# Substitutions in a minibinder against a GIY-YIG nuclease family protein

The target was a GIY-YIG nuclease family protein from Verrucomicrobiota.

Target sequence: MFYVYLLHSAKDNGFYIGFSTDLKRRLSEHRRGASFATKSRGPWKLVYYEAYTEGEDAEGREKFLKSGAGRRFLRGHLRHYLRVKGCASRGSDHKQPTIH

Starting minibinder sequence: QEYPYDKKFLKSMPKEVKKLFLDFLKNGETIVYPYKSKGPYIFIFREKPSKKEKKEAEEAIKELEKLL

The predicted pose of the binder on its target:
């Protein structure tokens, strides 16, 4: 199985999009700070994942989610989650969550 | 909101997908919802679940354990 996943950083209120064939091992690496891309932005929470039977479909999905259109999609689908996590001054903060 | 743990849908999941979903359901203060889609199996995490949501998740755990 091929997994595309989304992590939320409480530190910067941003997201990280990743791809893995072993999601639990990859999440353990993020939690331990063993991933260079995410080690400075912990702690992380898993908020969303997708499971694909075809690697090319998962790779295409990862590319889409990292795009501007993908960011709009995520903001729409995670609106409730973002509202809960951004409860401190969401209305006065003009910055949108960062997706890496 | 529609009941997220349809038995037919849970049964249709590949064994690896069921096992991972069960692991997340059992090991978290959060609940995990499967989302029915035309392509991938999609899973969304929810913090601070209601009593109803917790009960539904417990029923899903029992169903997944029967299927595995």
């Amino acid at each position: 199985m091929f997994y595309v996943y989304l992590l939320h950083s409480a530190k910067d209120n941003g997201f990280y999009i990743g791809f893995s064939t072993d999601l639990k091992r990859r999440l353990s690496e993020h939690r331990r700070g063993a991933s260079f891309a995410t080690k400075s932005r912990g702690p992380w929470k898993l908020v969303y994942y997708e499971a694909y039977t075809e690697g090319e479909d998962a790779e295409g999905r990862e590319k889409f989610l990292k795009s501007g259109a993908g960011r709009r999609f995520l903001r729409g689908h995670l609106r409730h989650y973002l509202r809960v996590k951004g409860c401190a001054s969401r209305g006065s903060d003009h910055k949108q969550p960062t997706i890496h | 909101q529609e009941y997220p743990y349809d038995k037919k849908f849970l049964k249709s999941m590949p064994k690896e997908v069921k096992k991972l979903f069960l692991d997340f359901l059992k090991n978290g203060e959060t609940i995990v919802y499967p989302y029915k889609s035309k392509g991938p199996y999609i899973f969304i995490f929810r913090e601070k679940p209601s009593k109803k949501e917790k009960k539904e998740a417990e029923e899903a755990i029992k169903e997944l354990e029967k299927l595995l």

All structures and outcomes reported here were computed rather than measured, and remain unverified predictions.

## Trial 1

As a variant of the starting design, p.Glu16Trp with p.Val17Ile was predicted to be a much weaker binder. Both positions lay in the binder's second helix, against target Met1, and Glu16 had also hydrogen-bonded to target Tyr3. Tryptophan removed the carboxylate and both substitutions added bulk, but the variant could not be placed reliably on the target, so the cause remained uncertain.

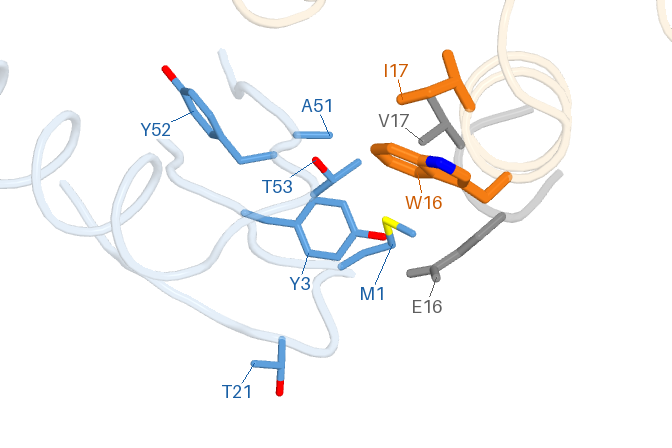
The p.Glu16Trp and p.Val17Ile sites near target Met1 and Tyr3, with old side chains in gray, new ones in orange and target residues in blue. Here and below, any dashes link polar atoms that lie close in one sampled model; the discussion ignores those that don't recur across predictions.

## Trial 2

The pair p.Phe21Trp and p.Glu47Lys was evaluated and was predicted to bind far more weakly than the starting design. Binder Phe21, in the second helix, had only grazed target Tyr49, whereas the loop residue Glu47 had formed a salt bridge with target Lys45. No dependable binding mode emerged. Placing a positive charge beside that lysine was a plausible cause.

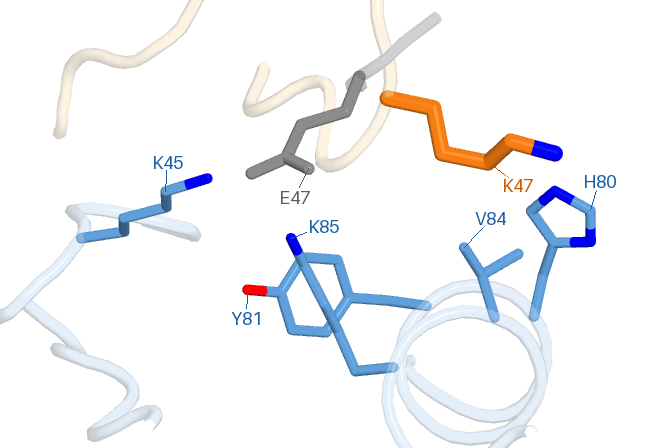
The p.Glu47Lys site near target Lys45, Tyr81 and Lys85, with the variant overlaid on the earlier design's pose.

## Trial 3

Binding was evaluated for p.Glu16Phe with p.Glu47Gln, which severely hurt predicted affinity. Phenylalanine could not reproduce the hydrogen bond to target Tyr3, and neutral glutamine could not form the salt bridge with target Lys45. Either loss might have mattered, and the modelled complex was too uncertain to show new contacts.

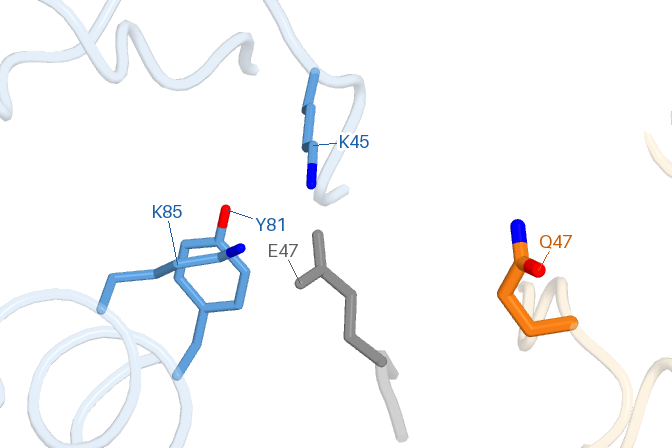
The p.Glu47Gln site near target Lys45, Tyr81 and Lys85, with the variant superimposed on the earlier design's pose.

## Trial 4

Under p.Pro40Ala and p.Phe45Ala, predicted affinity held roughly steady, and the starting design was retained. In a binder loop, Ala40 rested against target Tyr52 as proline had. In the second strand, Ala45 lost the ring's contacts with target Leu46 and Tyr49 but still touched Val47 and kept the backbone hydrogen bond to it. Binder Ile31 replaced Leu20 against target Tyr49, and binder Glu47 reached target Tyr81. The preserved strand pairing and these adjustments may have offset the missing ring.

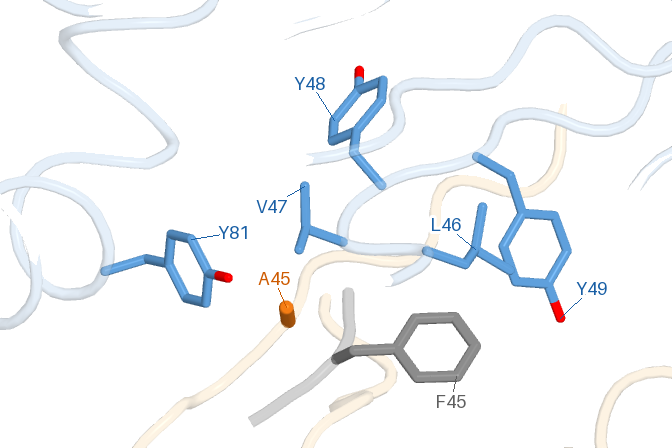
The p.Phe45Ala site beside target Leu46, Val47 and Tyr49.

## Trial 5

Introducing p.Phe24His and p.Glu47Gln into the binder greatly decreased its predicted affinity. Phe24, in the second helix, had lain against a largely hydrophobic patch of target Leu23, Leu27, Leu46 and Tyr49. The variant had no well-defined position on the target. Histidine's effect could not be separated from the loss of the Glu47 charge, which had also accompanied the declines in trials 2 and 3.

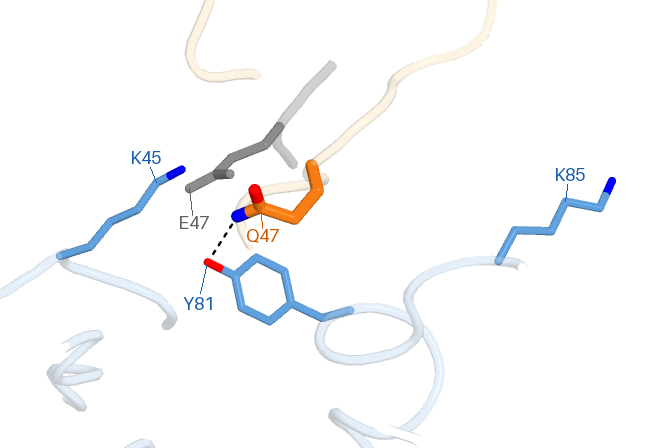
The p.Glu47Gln site with target Lys45, Tyr81 and Lys85.

## Trial 6

The variant carrying p.Val17Pro and p.Phe43Leu was predicted to be a far weaker binder than the starting design. Val17 had touched target Met1, while Phe43, in the second strand, had both packed against target Tyr49 and hydrogen-bonded to its backbone. Proline might have distorted the helix, and leucine removed an aromatic contact, but no reliable complex was obtained to test either explanation.

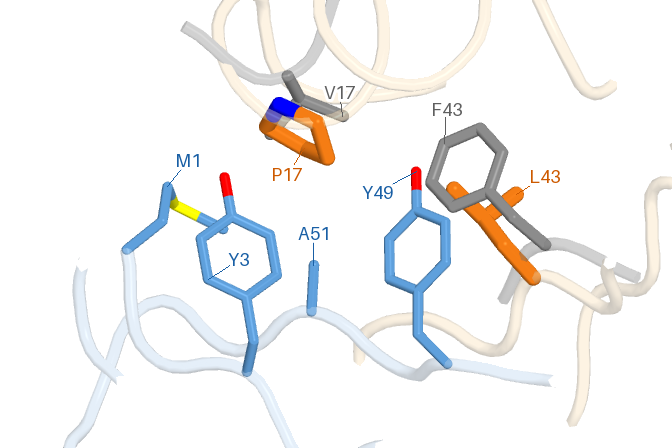
The p.Val17Pro and p.Phe43Leu sites near target Met1, Tyr3, Tyr49 and Ala51.

## Trial 7

The combination of p.Phe24Leu and p.Tyr41Lys was evaluated and was expected to bind much more weakly. Leucine kept position 24 hydrophobic but changed its shape. Tyr41, in the binder's second strand, had hydrogen-bonded to target Ala51 through the backbone, which lysine could in principle also do. The variant's placement was uncertain, and the earlier contacts did not clearly explain the decline.

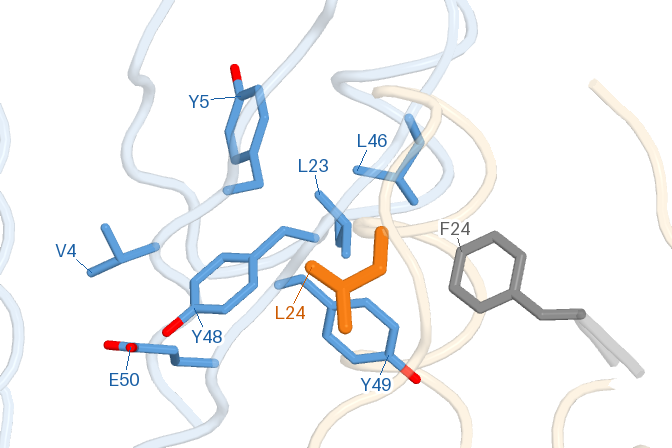
The p.Phe24Leu site near target Leu23, Leu46 and Tyr49, with the variant overlaid on the earlier design's pose.

## Trial 8

Binding was assessed for p.Glu16Leu with p.Phe21Asn, which sharply reduced predicted affinity and left no trustworthy model of the complex. Leucine, like tryptophan and phenylalanine before it, lacked the carboxylate that had bonded to target Tyr3. Asparagine at position 21, near target Tyr49, might also have destabilized the binder's helix.

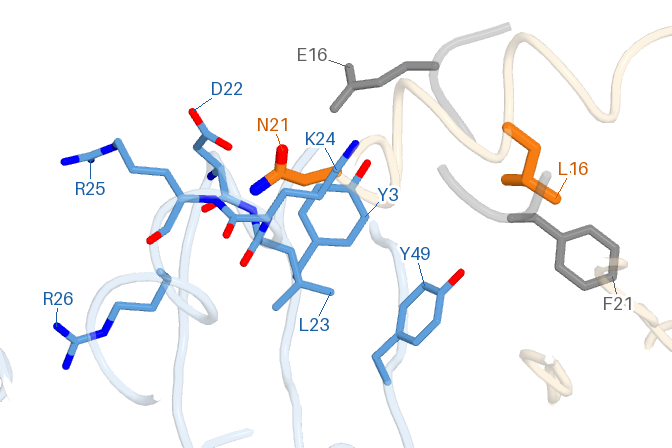
The p.Glu16Leu and p.Phe21Asn sites near target Tyr3, Leu23 and Tyr49, with the variant superimposed on the earlier design's pose.

## Trial 9

With p.Tyr41Val and p.Ile42Ala, predicted affinity went down. Binder Val41 preserved the backbone hydrogen bond to target Ala51. Ile42 had spanned target Tyr48 and Glu50, whereas alanine reached only Tyr48. Reduced packing along the paired strands may have contributed, despite a new contact between binder Tyr35 and target His77.

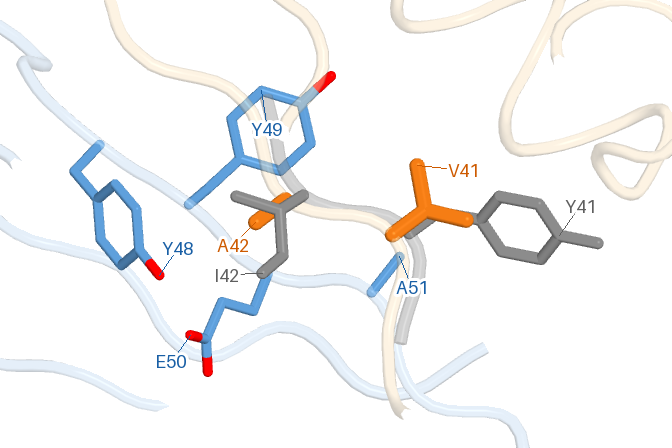
The p.Tyr41Val and p.Ile42Ala sites along target Tyr48, Tyr49, Glu50 and Ala51.

## Trial 10

Introducing p.Tyr41Arg and p.Ile44Thr greatly lowered the binder's predicted affinity, and no convincing binding mode was found. Ile44, in the second strand, had leaned on target Tyr48, and the smaller, more polar threonine may have covered that ring poorly. As in trial 7, however, position 41 had also acquired a positive charge.

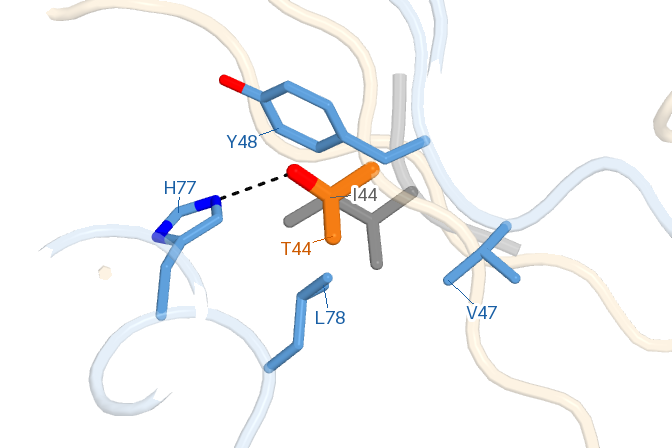
The p.Ile44Thr site near target Tyr48, His77 and Leu78.

## Trial 11

As a variant of the starting design, p.Leu20Val with p.Arg46Gln was predicted to be a weaker binder. From the second helix, Leu20 had reached target Tyr3, Leu23, Lys24 and Tyr49; the shorter valine kept only Tyr49. In the second strand, position 46 exchanged a marginal contact with target His80 for equally faint ones with Tyr81 and Val84. Binder Asp23 gained packing against target Lys24, but the loss around position 20 probably outweighed it.

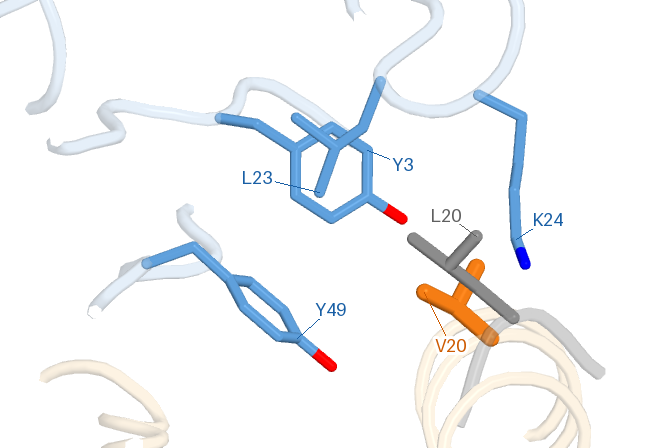
The p.Leu20Val site among target Tyr3, Leu23, Lys24 and Tyr49.

## Trial 12

The pair p.Phe21Trp and p.Gly39Lys was evaluated and was predicted to bind more strongly, becoming the best design so far. Binder Trp21 only brushed target Tyr49, as phenylalanine had. The loop residue Gly39 had made no lasting target contact, whereas lysine lay against target Tyr52 and Asp57 and formed a salt bridge with the latter. This pairing was the likelier source of the gain. Tolerance of Trp21 here also pointed to p.Glu47Lys as the problem in trial 2.

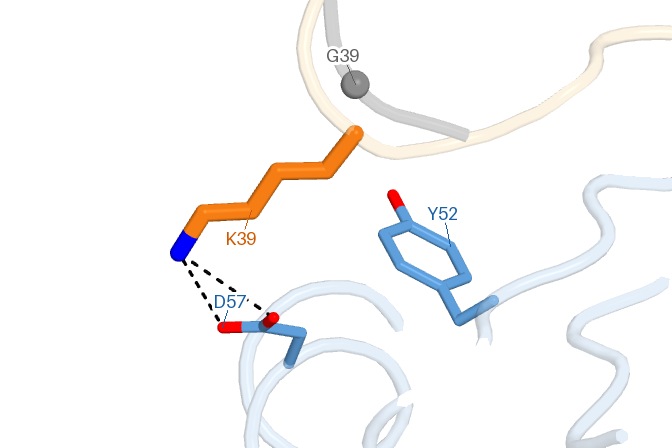
The p.Gly39Lys site beside target Tyr52 and Asp57.

## Trial 13

Binding was evaluated for p.Phe24Gln with p.Pro40Ala, which improved predicted affinity over the best design so far; both were carried forward. Binder Gln24 gave up the ring's contacts with target Leu23, Leu27 and Leu46, but stayed against Tyr49 and gained a hydrogen bond to it. Binder Ala40 still touched target Tyr52, while Leu20 lost contact with target Lys24. A well-placed amide may have suited the tyrosine better than broad hydrophobic coverage, although a contribution from Ala40 was not excluded.

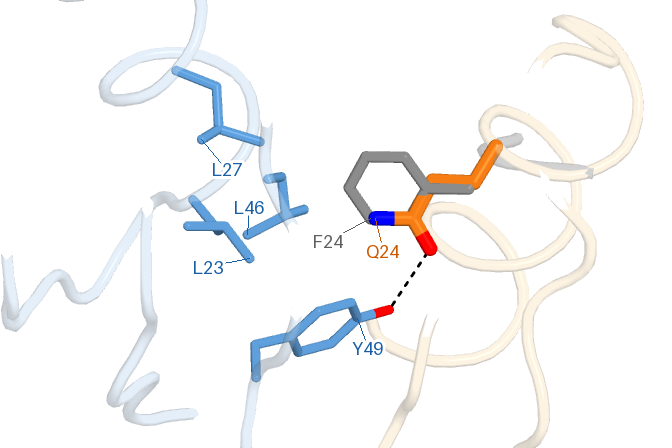
The p.Phe24Gln site with target Leu23, Leu27, Leu46 and Tyr49.

## Trial 14

Under p.Glu2Pro and p.Ile42Thr, predicted affinity stayed about level with the best design so far, and neither was kept. Position 2, in the binder's N-terminal loop, had no persistent target contact in either form. Binder Thr42 touched both target Tyr48 and Glu50, suggesting that a β-branched side chain could preserve the reach that alanine had lacked, even when polar.

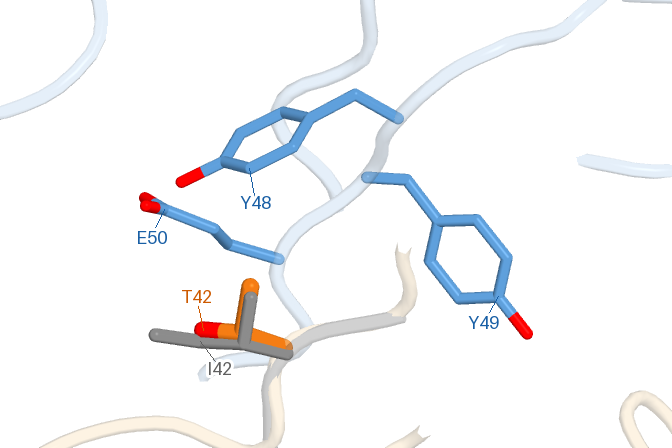
The p.Ile42Thr site beside target Tyr48, Tyr49 and Glu50.

## Trial 15

Introducing p.Trp21Phe and p.Val32Pro increased predicted affinity, and this variant became the best design so far. The restored Phe21 made no sustained target contact, nor did position 32, in the binder's first strand, before or after substitution. Binder Val17 lost a contact with target Ala51. The contacts did not explain the gain, which may have arisen within the binder's own fold.

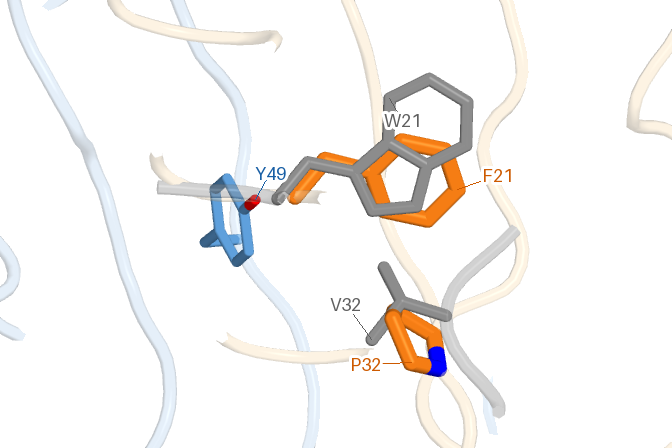
The p.Trp21Phe and p.Val32Pro sites, shown with target Tyr49.

## Trial 16

As a variant of the best design so far, p.Val17Leu with p.Tyr41Phe was predicted to be about equally effective and was not adopted. Binder Leu17 touched target Ala51 as well as Met1, but binder Glu16 lost its packing against target Tyr3, changes that may have cancelled. Binder Phe41 maintained the backbone hydrogen bond to target Ala51, suggesting that the tyrosine hydroxyl was dispensable.

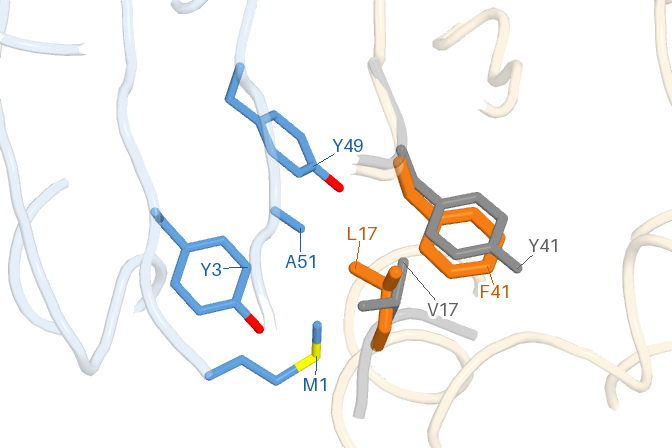
The p.Val17Leu and p.Tyr41Phe sites near target Met1, Tyr3 and Ala51.

## Trial 17

The combination of p.Leu20Asp and p.Ile42Tyr was evaluated and was predicted to bind far more weakly than the best design so far. Binder Asp20 touched and hydrogen-bonded to target Tyr3 but lost Leu23 and Tyr49, while binder Tyr42 kept target Tyr48 and Glu50. Binder Gln24 shifted from target Tyr49 to Leu46, losing its hydrogen bond, and binder Pro14 left target Met1. New hydrogen bonds from binder Glu16 to the target Met1 backbone and from binder Glu47 to target Tyr81 did not compensate. A charge at the hydrophobic position 20 was the likelier cause.

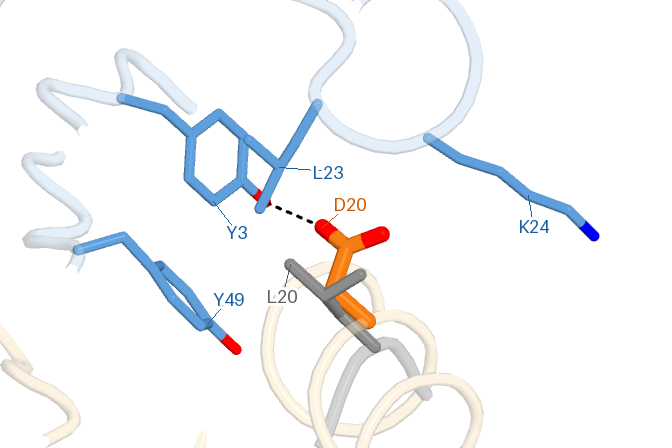
The p.Leu20Asp site among target Tyr3, Leu23, Lys24 and Tyr49.

## Trial 18

Binding was assessed for p.Gln24Arg with p.Glu29Met, which hurt predicted affinity relative to the best design so far. Binder Arg24 only skimmed target Leu27, Leu46 and Tyr49, without glutamine's hydrogen bond, and loop position 29 still had no regular target contact. Binder Glu16 gained a hydrogen bond to the target Met1 backbone and binder Asp23 packed against target Lys24, but the weakened Tyr49 interaction probably mattered more.

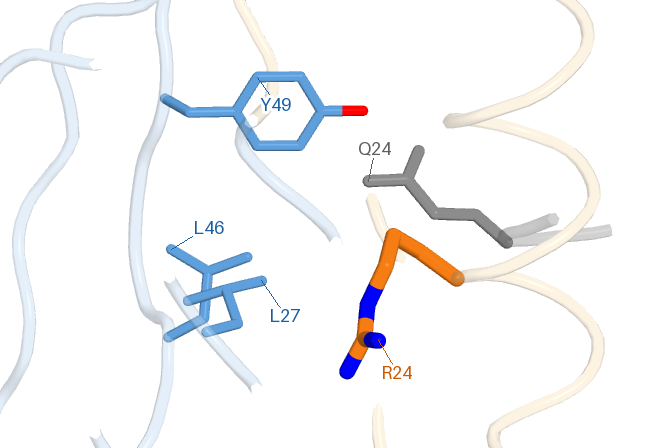
The p.Gln24Arg site with target Leu27, Leu46 and Tyr49.

## Final design and what the predictions favor

The best design overall came from trial 15 and differed from the start by p.Phe24Gln, p.Val32Pro, p.Gly39Lys and p.Pro40Ala. It was predicted to bind far more strongly than the starting design, with a confidently modelled interface.

Final sequence: QEYPYDKKFLKSMPKEVKKLFLDQLKNGETIPYPYKSKKAYIFIFREKPSKKEKKEAEEAIKELEKLL

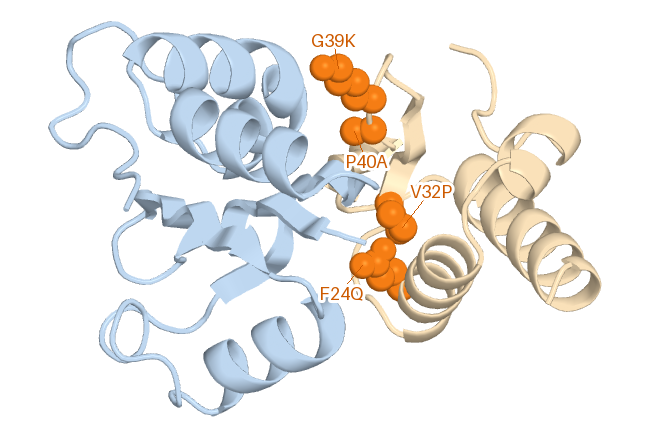
The final complex, with the target in pale blue, the binder in pale orange and side chains that differ from the start as orange spheres.

The predictions favored a binder strand paired with the target's, with backbone hydrogen bonds from binder positions 41, 43 and 45 to target Ala51, Tyr49 and Val47. Preferred side chains were an aromatic ring at 41, isoleucine or threonine at 42, Phe43 against target Tyr49, and Ile44 against target Tyr48 and Leu78. The ring at 45 appeared less important.

On the binder's second helix, they favored Glu16 for bonding to target Tyr3, a hydrophobic residue at 17 against target Met1, Leu20 against target Tyr3, Leu23 and Tyr49, and Gln24 for bonding to Tyr49. Complementary charges completed the interface: binder Lys39 with target Asp57, binder Glu47 with target Lys45 and Lys85, and the unvaried binder Asp23 with target Lys24.

The predictions argued against removing the acids at binder positions 16 and 47, shortening or charging position 20, placing proline at 17 or alanine at 42, and adding positive charge at 24 or 41. Because every trial combined two substitutions, these preferences remained inferences.